# A minibinder against a DUF4279 domain-containing protein

Let's begin with the surface our binder covers: a stretch of β-sheet, a long loop and the C-terminal tail of a DUF4279 domain-containing protein from unclassified Candidatus Rokubacteria. The binder has 67 residues and three helices. Every structure and outcome I describe is a computed prediction, and none comes from a binding measurement.

Here is the target: MERYTLDLLIDHPDMSPDTITRRLGLAPQYSWARGEPRRTPAGTRLGGVRRETMWRHVIRKKGRRNFFGGLREFVTRLRRKRDFLAQLTSGGGRVTLIVNLPGDVNMGDVLEPQTLRLLSELGMELGVEVFPKMR

Here is the starting binder: SIEWWEELMDPVVVAYQNAGKSEEALKDYKRAVKKLKRNLPKLDPNSYHGKQILKEYGPFIKKALKV

Folding the sequences together gives this model.
Amino acid sequence: MERYTLDLLIDHPDMSPDTITRRLGLAPQYSWARGEPRRTPAGTRLGGVRRETMWRHVIRKKGRRNFFGGLREFVTRLRRKRDFLAQLTSGGGRVTLIVNLPGDVNMGDVLEPQTLRLLSELGMELGVEVFPKMR
Amino acid sequence: SIEWWEELMDPVVVAYQNAGKSEEALKDYKRAVKKLKRNLPKLDPNSYHGKQILKEYGPFIKKALKV
């Protein structure tokens, strides 16, 4: 069972998800291109077309629970892609990193100023989300 | 993760699209809607994933709430 996950999410008005994959060197778990018919991840049609590109890469963490440490490790690797990330945001895109936590345990961590500066440098938004079990 | 919500919503969409075809299909829709209603208070409309779910599935959620 994962202890937490990280989602790297990119929304962009028109850049193709294939370009994002190639430039980042990361395979998405789910993506769509602007203009593509809207579907659920299972393939069920929703009607209409996608109005922008979405790209989602998921990192599943099984080790220690220090999730901001894991986040810093990942974001540090992304520094090599600074120019591309800047291209994304200057082109109207959003780059968001979400820490997803289970809702059934006490979990916490400390976000260091150095990590905050790195996120800001790369133009990345940070979210923390807790997911309780479905009933 | 958002997959939790996607797994909840896909059956609602499928069942809605089939609900007029048979009594069995209507029962499936009512069952999916009951599960959705039970879990909907757990959705945070201010979170990134909550906003995404409402953007993608809002019309289906609104229809389900009338059942």

Mutations are always in the binder, and each variant is built on the best design so far, which I call the current lead.

## The target's tail and sheet

We start with p.Lys42Glu, in helix 2. The lysine rests on the target's Pro132 and similarly charged Arg135, and hydrogen-bonds to its Lys133 backbone. The predicted outcome for target engagement is essentially no change, so lysine stays. Glutamate gains a salt bridge to Arg135 but gives up the backbone bond, and the two effects may cancel.

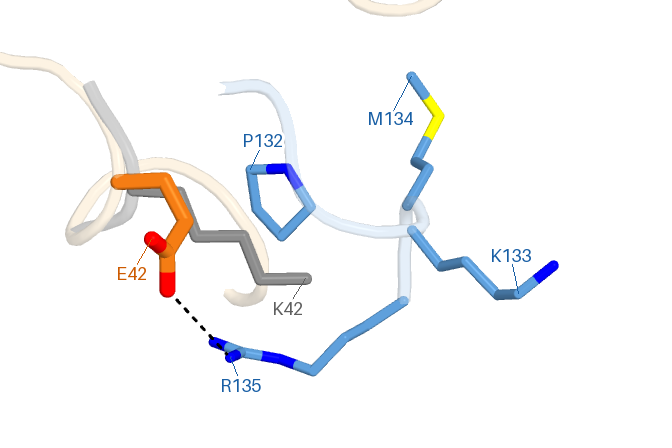
Here is p.Lys42Glu, with the old side chain gray, the new one orange, and target residues Pro132 to Arg135 blue. Dashes in these pictures mark polar contacts in a single prediction; only those that persist from model to model count as bonds in the text.

Next, p.Tyr48Lys replaces a helix 3 tyrosine that lies on the target's Leu9, Thr96 and Ile98 and hydrogen-bonds to its Asp11 and Glu129. When it comes to this mutation, predicted binding gets far worse. The binder can no longer be placed reliably, which suggests that a flexible, charged chain is a poor substitute for a ring on this largely nonpolar patch.

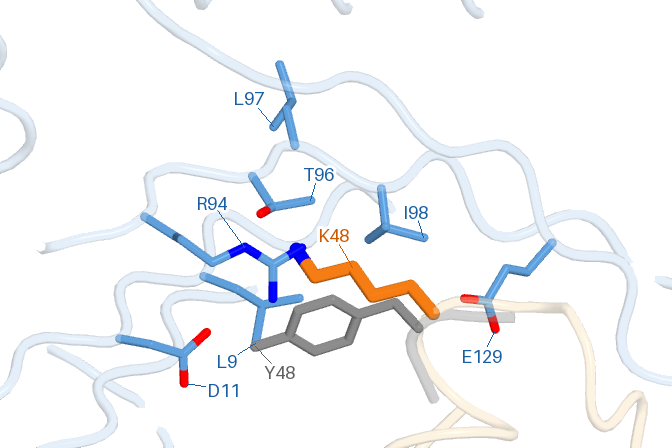
The p.Tyr48Lys variant is overlaid on the earlier pose, by target Leu9, Asp11 and Ile98.

## Along the loop and across the strands

In helix 1, p.Asp10Glu lengthens an acid that hydrogen-bonds to the target's Thr40 and Thr44. Grafting it onto the current lead improves the modelled grip, and we carry it forward. Glutamate keeps both bonds and also touches target Ala42, so the extra methylene probably gives it a more comfortable reach into the loop.

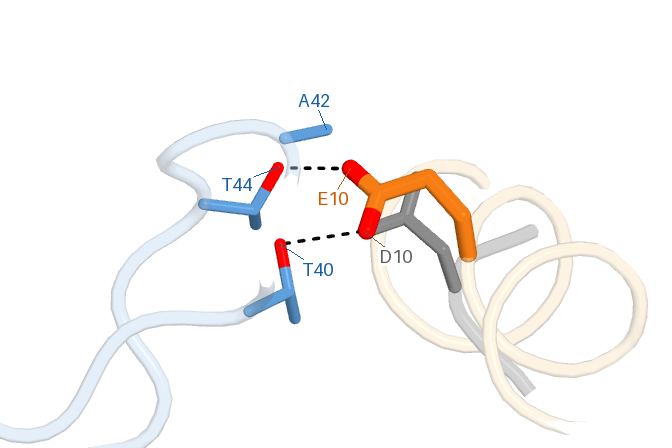
We see p.Asp10Glu beside target Thr40, Ala42 and Thr44.

Now take p.Glu3Arg + p.Glu10Asp. Binder Glu3 forms a salt bridge with target Arg60, while Glu10 holds the loop we just visited. With both mutations in place, the binder is expected to bind far worse. Arg3 puts a positive charge near Arg60, and Asp10 keeps only the Thr40 bond. Repulsion and shorter reach may both contribute.

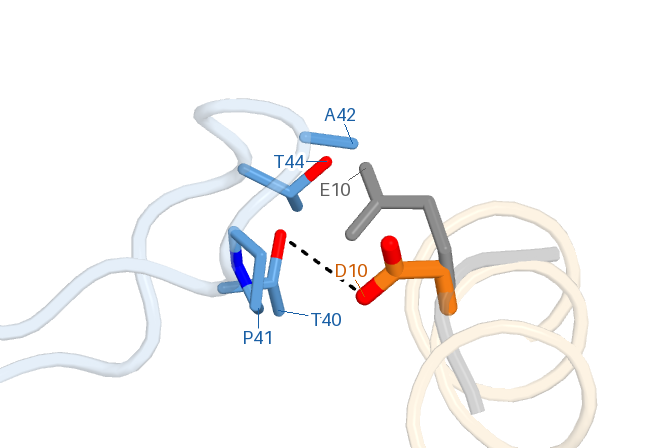
The p.Glu10Asp mutation appears with target Thr40, Pro41, Ala42 and Thr44.

Just before helix 3, p.Ser47Glu changes a serine that hydrogen-bonds to target Glu129. The computed outcome for engagement is a large loss. The glutamate finds no lasting partner, plausibly because a longer, negative side chain is unwelcome beside another acid.

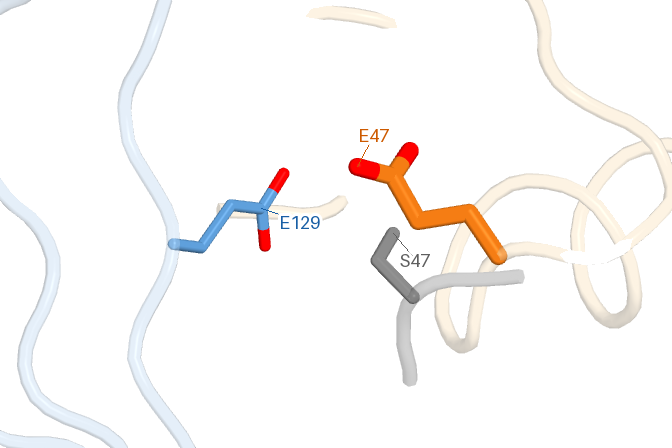
This is p.Ser47Glu with target Glu129.

Consider p.Glu7Lys + p.Glu10Asp, both in helix 1. Binder Glu7 has no regular partner, whereas Glu10 meets the target's Thr40, Ala42 and Thr44. For this pair, predicted binding gets worse. Lys7 is likewise unengaged, and Asp10 keeps its hydrogen bonds but loses Ala42. Undoing our earlier gain could account for the drop, though lysine's share is unknown.

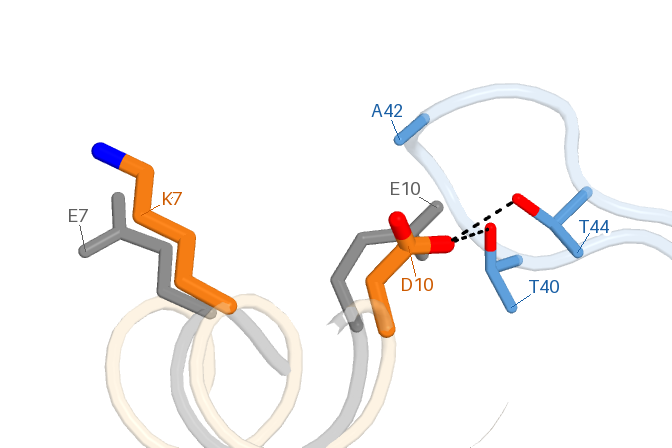
Here p.Glu7Lys + p.Glu10Asp is drawn with target Thr40, Ala42 and Thr44.

In helix 3, p.Lys55His swaps a residue that only grazes the target's Arg38 and Glu52. Adding it leaves the modelled grip about the same, and the current lead stands. Histidine merely brushes Arg38, so this position probably contributes little.

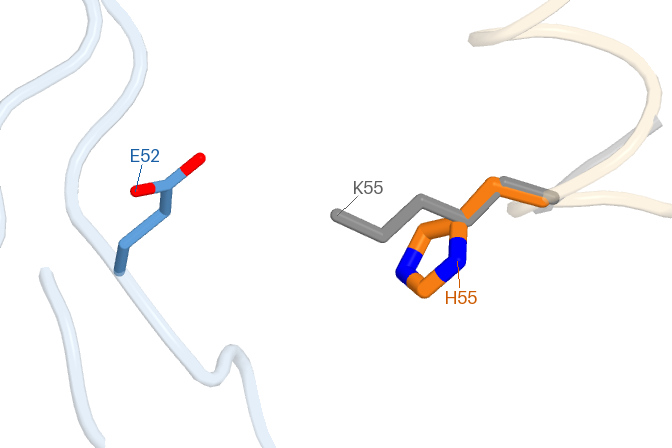
We see p.Lys55His with target Glu52.

## The binder's N-terminus

With p.Glu3Phe, we exchange the salt bridge to target Arg60 for an aromatic ring. Note that the binder is now predicted to bind better, and this becomes the current lead. Phenylalanine settles against the target's Tyr30 and Pro41, while binder Ile2 gains a backbone hydrogen bond to target Arg56 and contact with target Val58. Rings pack well against tyrosine and proline, which may steady this whole end.

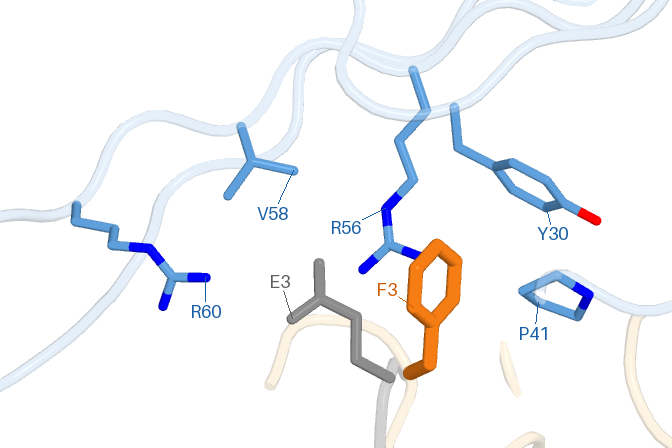
Here p.Glu3Phe sits among target Tyr30, Pro41, Arg56, Val58 and Arg60.

Then p.Phe3Ala trims the side chain lying on target Tyr30 and Pro41 to a methyl. The predicted outcome for engagement is a loss. Alanine makes no lasting contact, and binder Ile2 loses its recent gains, as we might expect if the ring positions its neighbour.

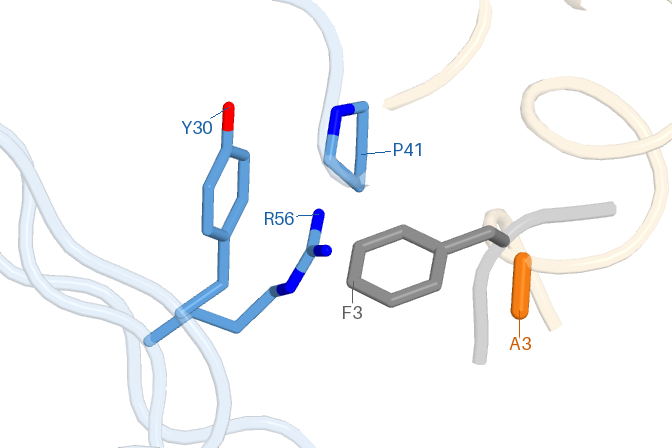
This is p.Phe3Ala with target Tyr30, Pro41 and Arg56.

Next door, p.Ile2Gln alters the residue resting on the target's Arg56 and Val58. As for this mutation, computed binding gets far worse. Glutamine leaves both partners, backbone bond included, and touches target Phe131 instead. A branched, nonpolar side chain seems better suited to holding the terminus against that strand.

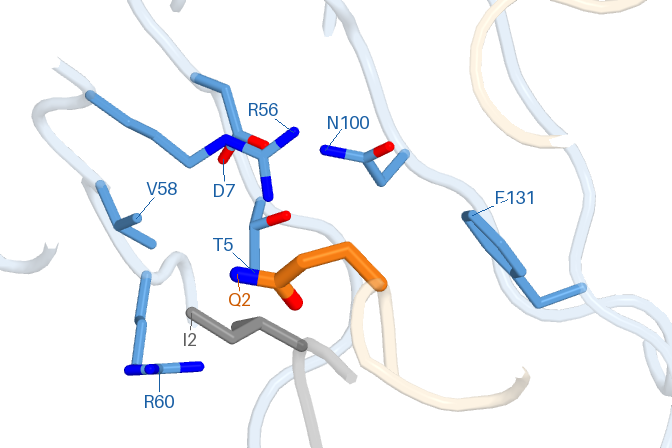
For p.Ile2Gln, the old binder is overlaid on the new pose, near target Arg56, Val58 and Phe131.

What about p.Phe3Leu, which puts an aliphatic group where the ring meets target Tyr30 and Pro41? Introducing it loosens the predicted grip. Leucine misses both and only skims the target's Arg56 and Arg60. Hydrophobicity alone appears insufficient here, and the ring's size and flatness probably matter.

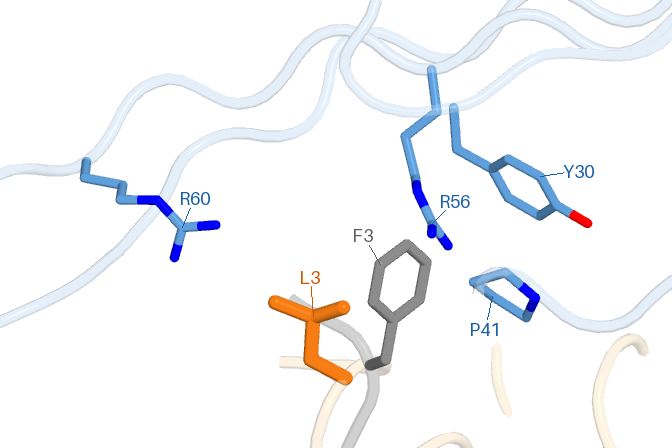
We see p.Phe3Leu with target Tyr30, Pro41, Arg56 and Arg60.

## The helices facing the long loop

In helix 3 we have p.Glu56Leu + p.Phe60Tyr. Binder Glu56 forms salt bridges with the target's Arg38 and Arg50, and binder Phe60 leans on target Leu46. With both replaced, the binder is expected to bind far worse. The new residues each touch Leu46, but the salt bridges vanish and some N-terminal contacts slip. I suspect the lost charge, although this variant cannot separate the mutations.

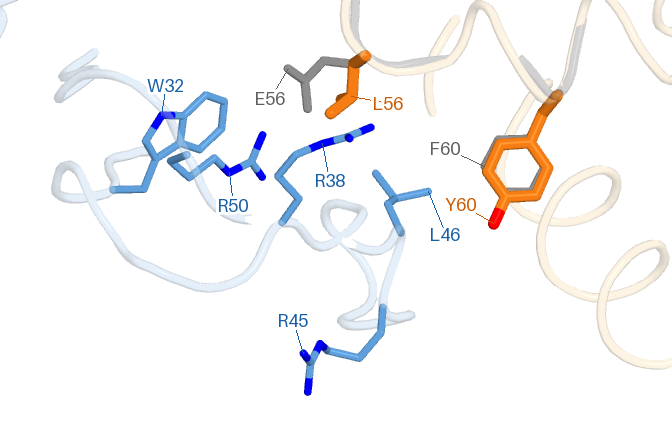
Here p.Glu56Leu + p.Phe60Tyr appears with target Arg38, Leu46 and Arg50.

Nearby, p.Tyr57Leu replaces a ring spanning the target's Thr40 and Leu46. The modelled outcome for engagement is a large loss. Leucine reaches only Leu46, and binder Ile2 comes away from its strand. Perhaps the larger ring helps seat the binder as a whole.

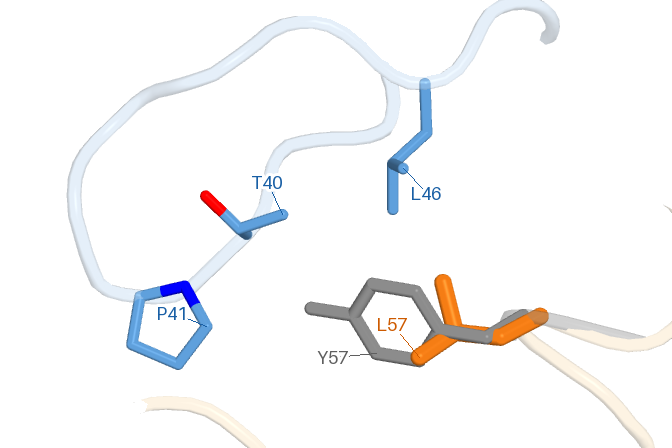
This is p.Tyr57Leu beside target Thr40, Pro41 and Leu46.

Over in helix 1, p.Val13Asp puts a charge where valine touches target Leu46. In this case, predicted binding gets far worse. Aspartate hydrogen-bonds to the target's Thr40, Thr44 and Ala42 backbone, but the binder shifts and its Phe3 loses both partners. The new bonds apparently come at the expense of the wider fit.

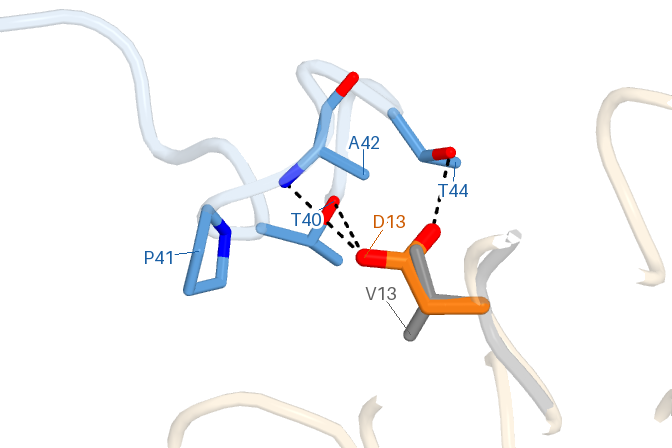
For p.Val13Asp, the old binder is overlaid on the new pose, by target Thr40, Ala42 and Thr44.

Next comes p.Ala15Gly + p.Gln52Arg, in helices 1 and 3, where neither original residue consistently touches the target. Grafting the pair onto the current lead improves its computed grip, and we keep both. Gly15 has no steady partner, and Arg52 sits near target Arg56, another positive charge. These contacts don't explain the gain, and neither mutation can claim it alone.

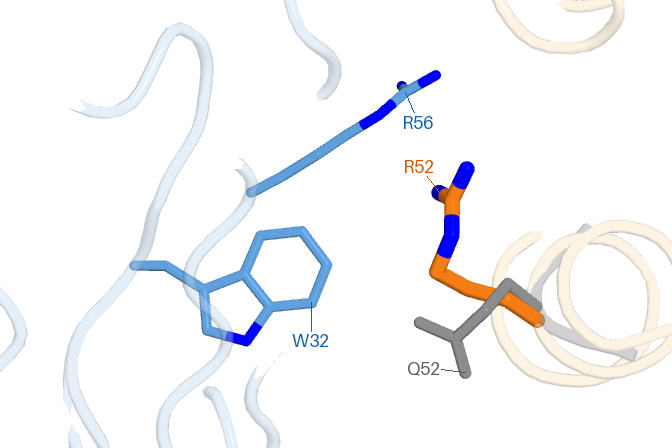
The p.Gln52Arg mutation is drawn with target Trp32 and Arg56.

## Helices 2 and 3, from tail to sheet

With p.Lys42Leu, we revisit the lysine touching the target's Pro132 and Lys133 backbone. With leucine in place, the binder is predicted to bind about the same, so we retain lysine. Leucine lies against target Pro132 and Arg135 without the hydrogen bond. Together with the glutamate result, that suggests a tolerant position.

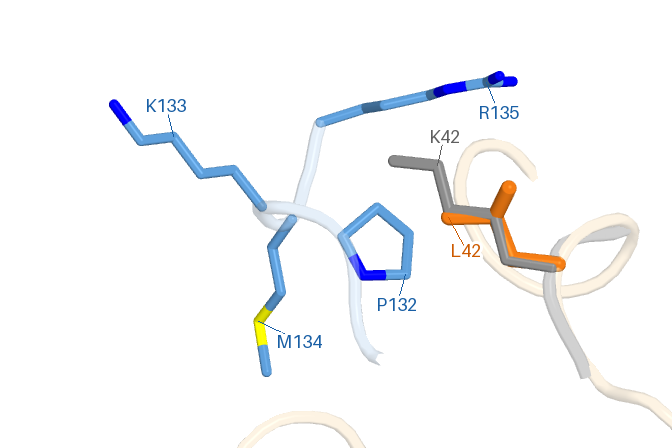
We see p.Lys42Leu along target residues Pro132 to Arg135.

Now consider p.Asn39Trp + p.Glu56Tyr. Binder Asn39, in helix 2, touches target Met134 and bonds to the target's Arg135 backbone, while binder Glu56 pairs with target Arg38 and Arg50. The predicted outcome for engagement is a loss. Trp39 keeps only Met134, and Tyr56 meets target Trp32 but forms no salt bridges. The added packing may not repay the missing polar interactions.

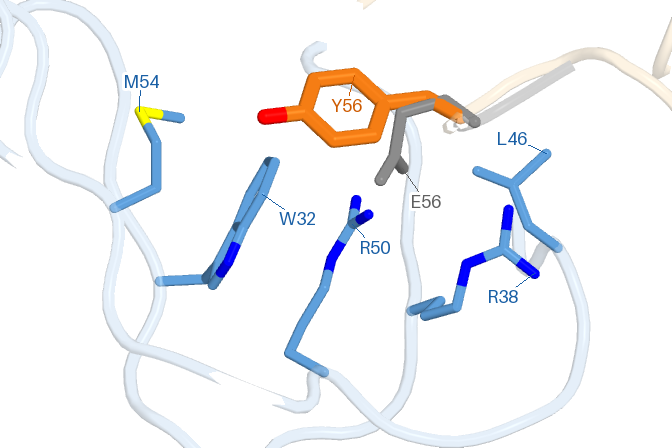
Here p.Glu56Tyr appears with target Trp32, Arg38 and Arg50.

In p.Leu8Met + p.His49Trp, the helix 1 leucine touches target Met134, and the helix 3 histidine bonds to target Asp7 while resting on target Glu129 and Phe131. When it comes to this pair, modelled binding gets worse. Met8 disengages. Trp49 spreads across the sheet and bonds to target Asn100 instead of Asp7, while binder Ile2 loses contacts. Tryptophan's bulk may disturb the fit, but either mutation could be responsible.

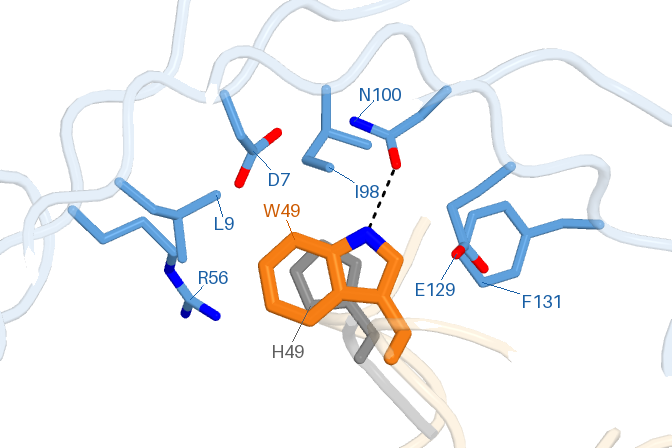
This is p.His49Trp among target Asp7, Asn100, Glu129 and Phe131.

Take p.Asn39Trp alone, again replacing the asparagine that meets target Met134 and Arg135. Adding it leaves the predicted grip essentially unchanged, and the current lead stands. Tryptophan covers target Pro132, Lys133 and Met134, perhaps offsetting the lost backbone bond and the contacts that binder Lys42 gives up. This points to p.Glu56Tyr as the likelier liability in the earlier pair.

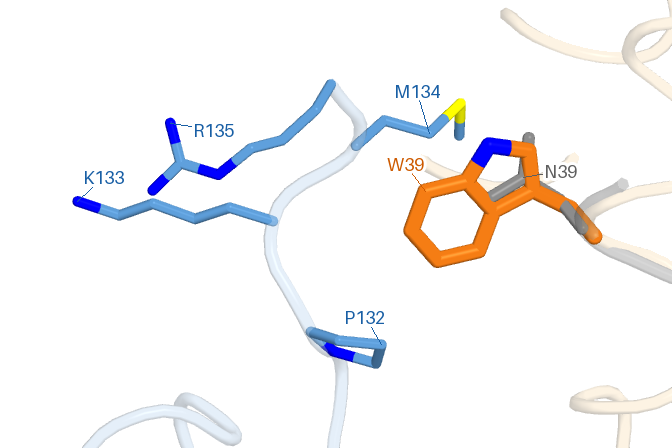
We see p.Asn39Trp along target residues Pro132 to Arg135.

## The interface as a whole

Our best design carries p.Glu3Phe + p.Asp10Glu + p.Ala15Gly + p.Gln52Arg. It is predicted to bind far better than the starting binder, and its interface is modelled with confidence.

Here is its sequence: SIFWWEELMEPVVVGYQNAGKSEEALKDYKRAVKKLKRNLPKLDPNSYHGKRILKEYGPFIKKALKV

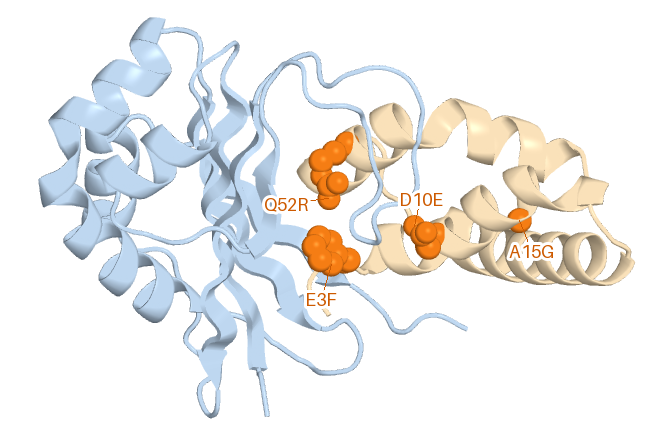
The whole complex shows the target in pale blue, the binder in pale orange, and side chains changed from the start as orange spheres.

So what does this target want? On its sheet, the predictions favor a branched nonpolar residue at binder position 2, an aromatic ring at 3 against target Tyr30 and the loop's Pro41, and tyrosine at 48 over target Leu9 and Ile98. Beside target Glu129, they favor a small polar residue at 47 and, less certainly, histidine at 49.

Along the target's loop, they favor glutamate's reach at binder position 10, nonpolar valine at 13, tyrosine at 57, and probably an acid at 56 facing target Arg38 and Arg50. At the tail, binder positions 39 and 42 tolerate the single replacements tried. The binder's Gly15 and Arg52 are favored as a pair, for reasons that remain unclear.

The predictions argue against acids at binder positions 13 and 47, against giving up the rings at 3, 48 and 57, and probably against a positive charge facing target Arg60. They also tend to disfavor changes that gain a local contact while pulling the binder's N-terminus out of place.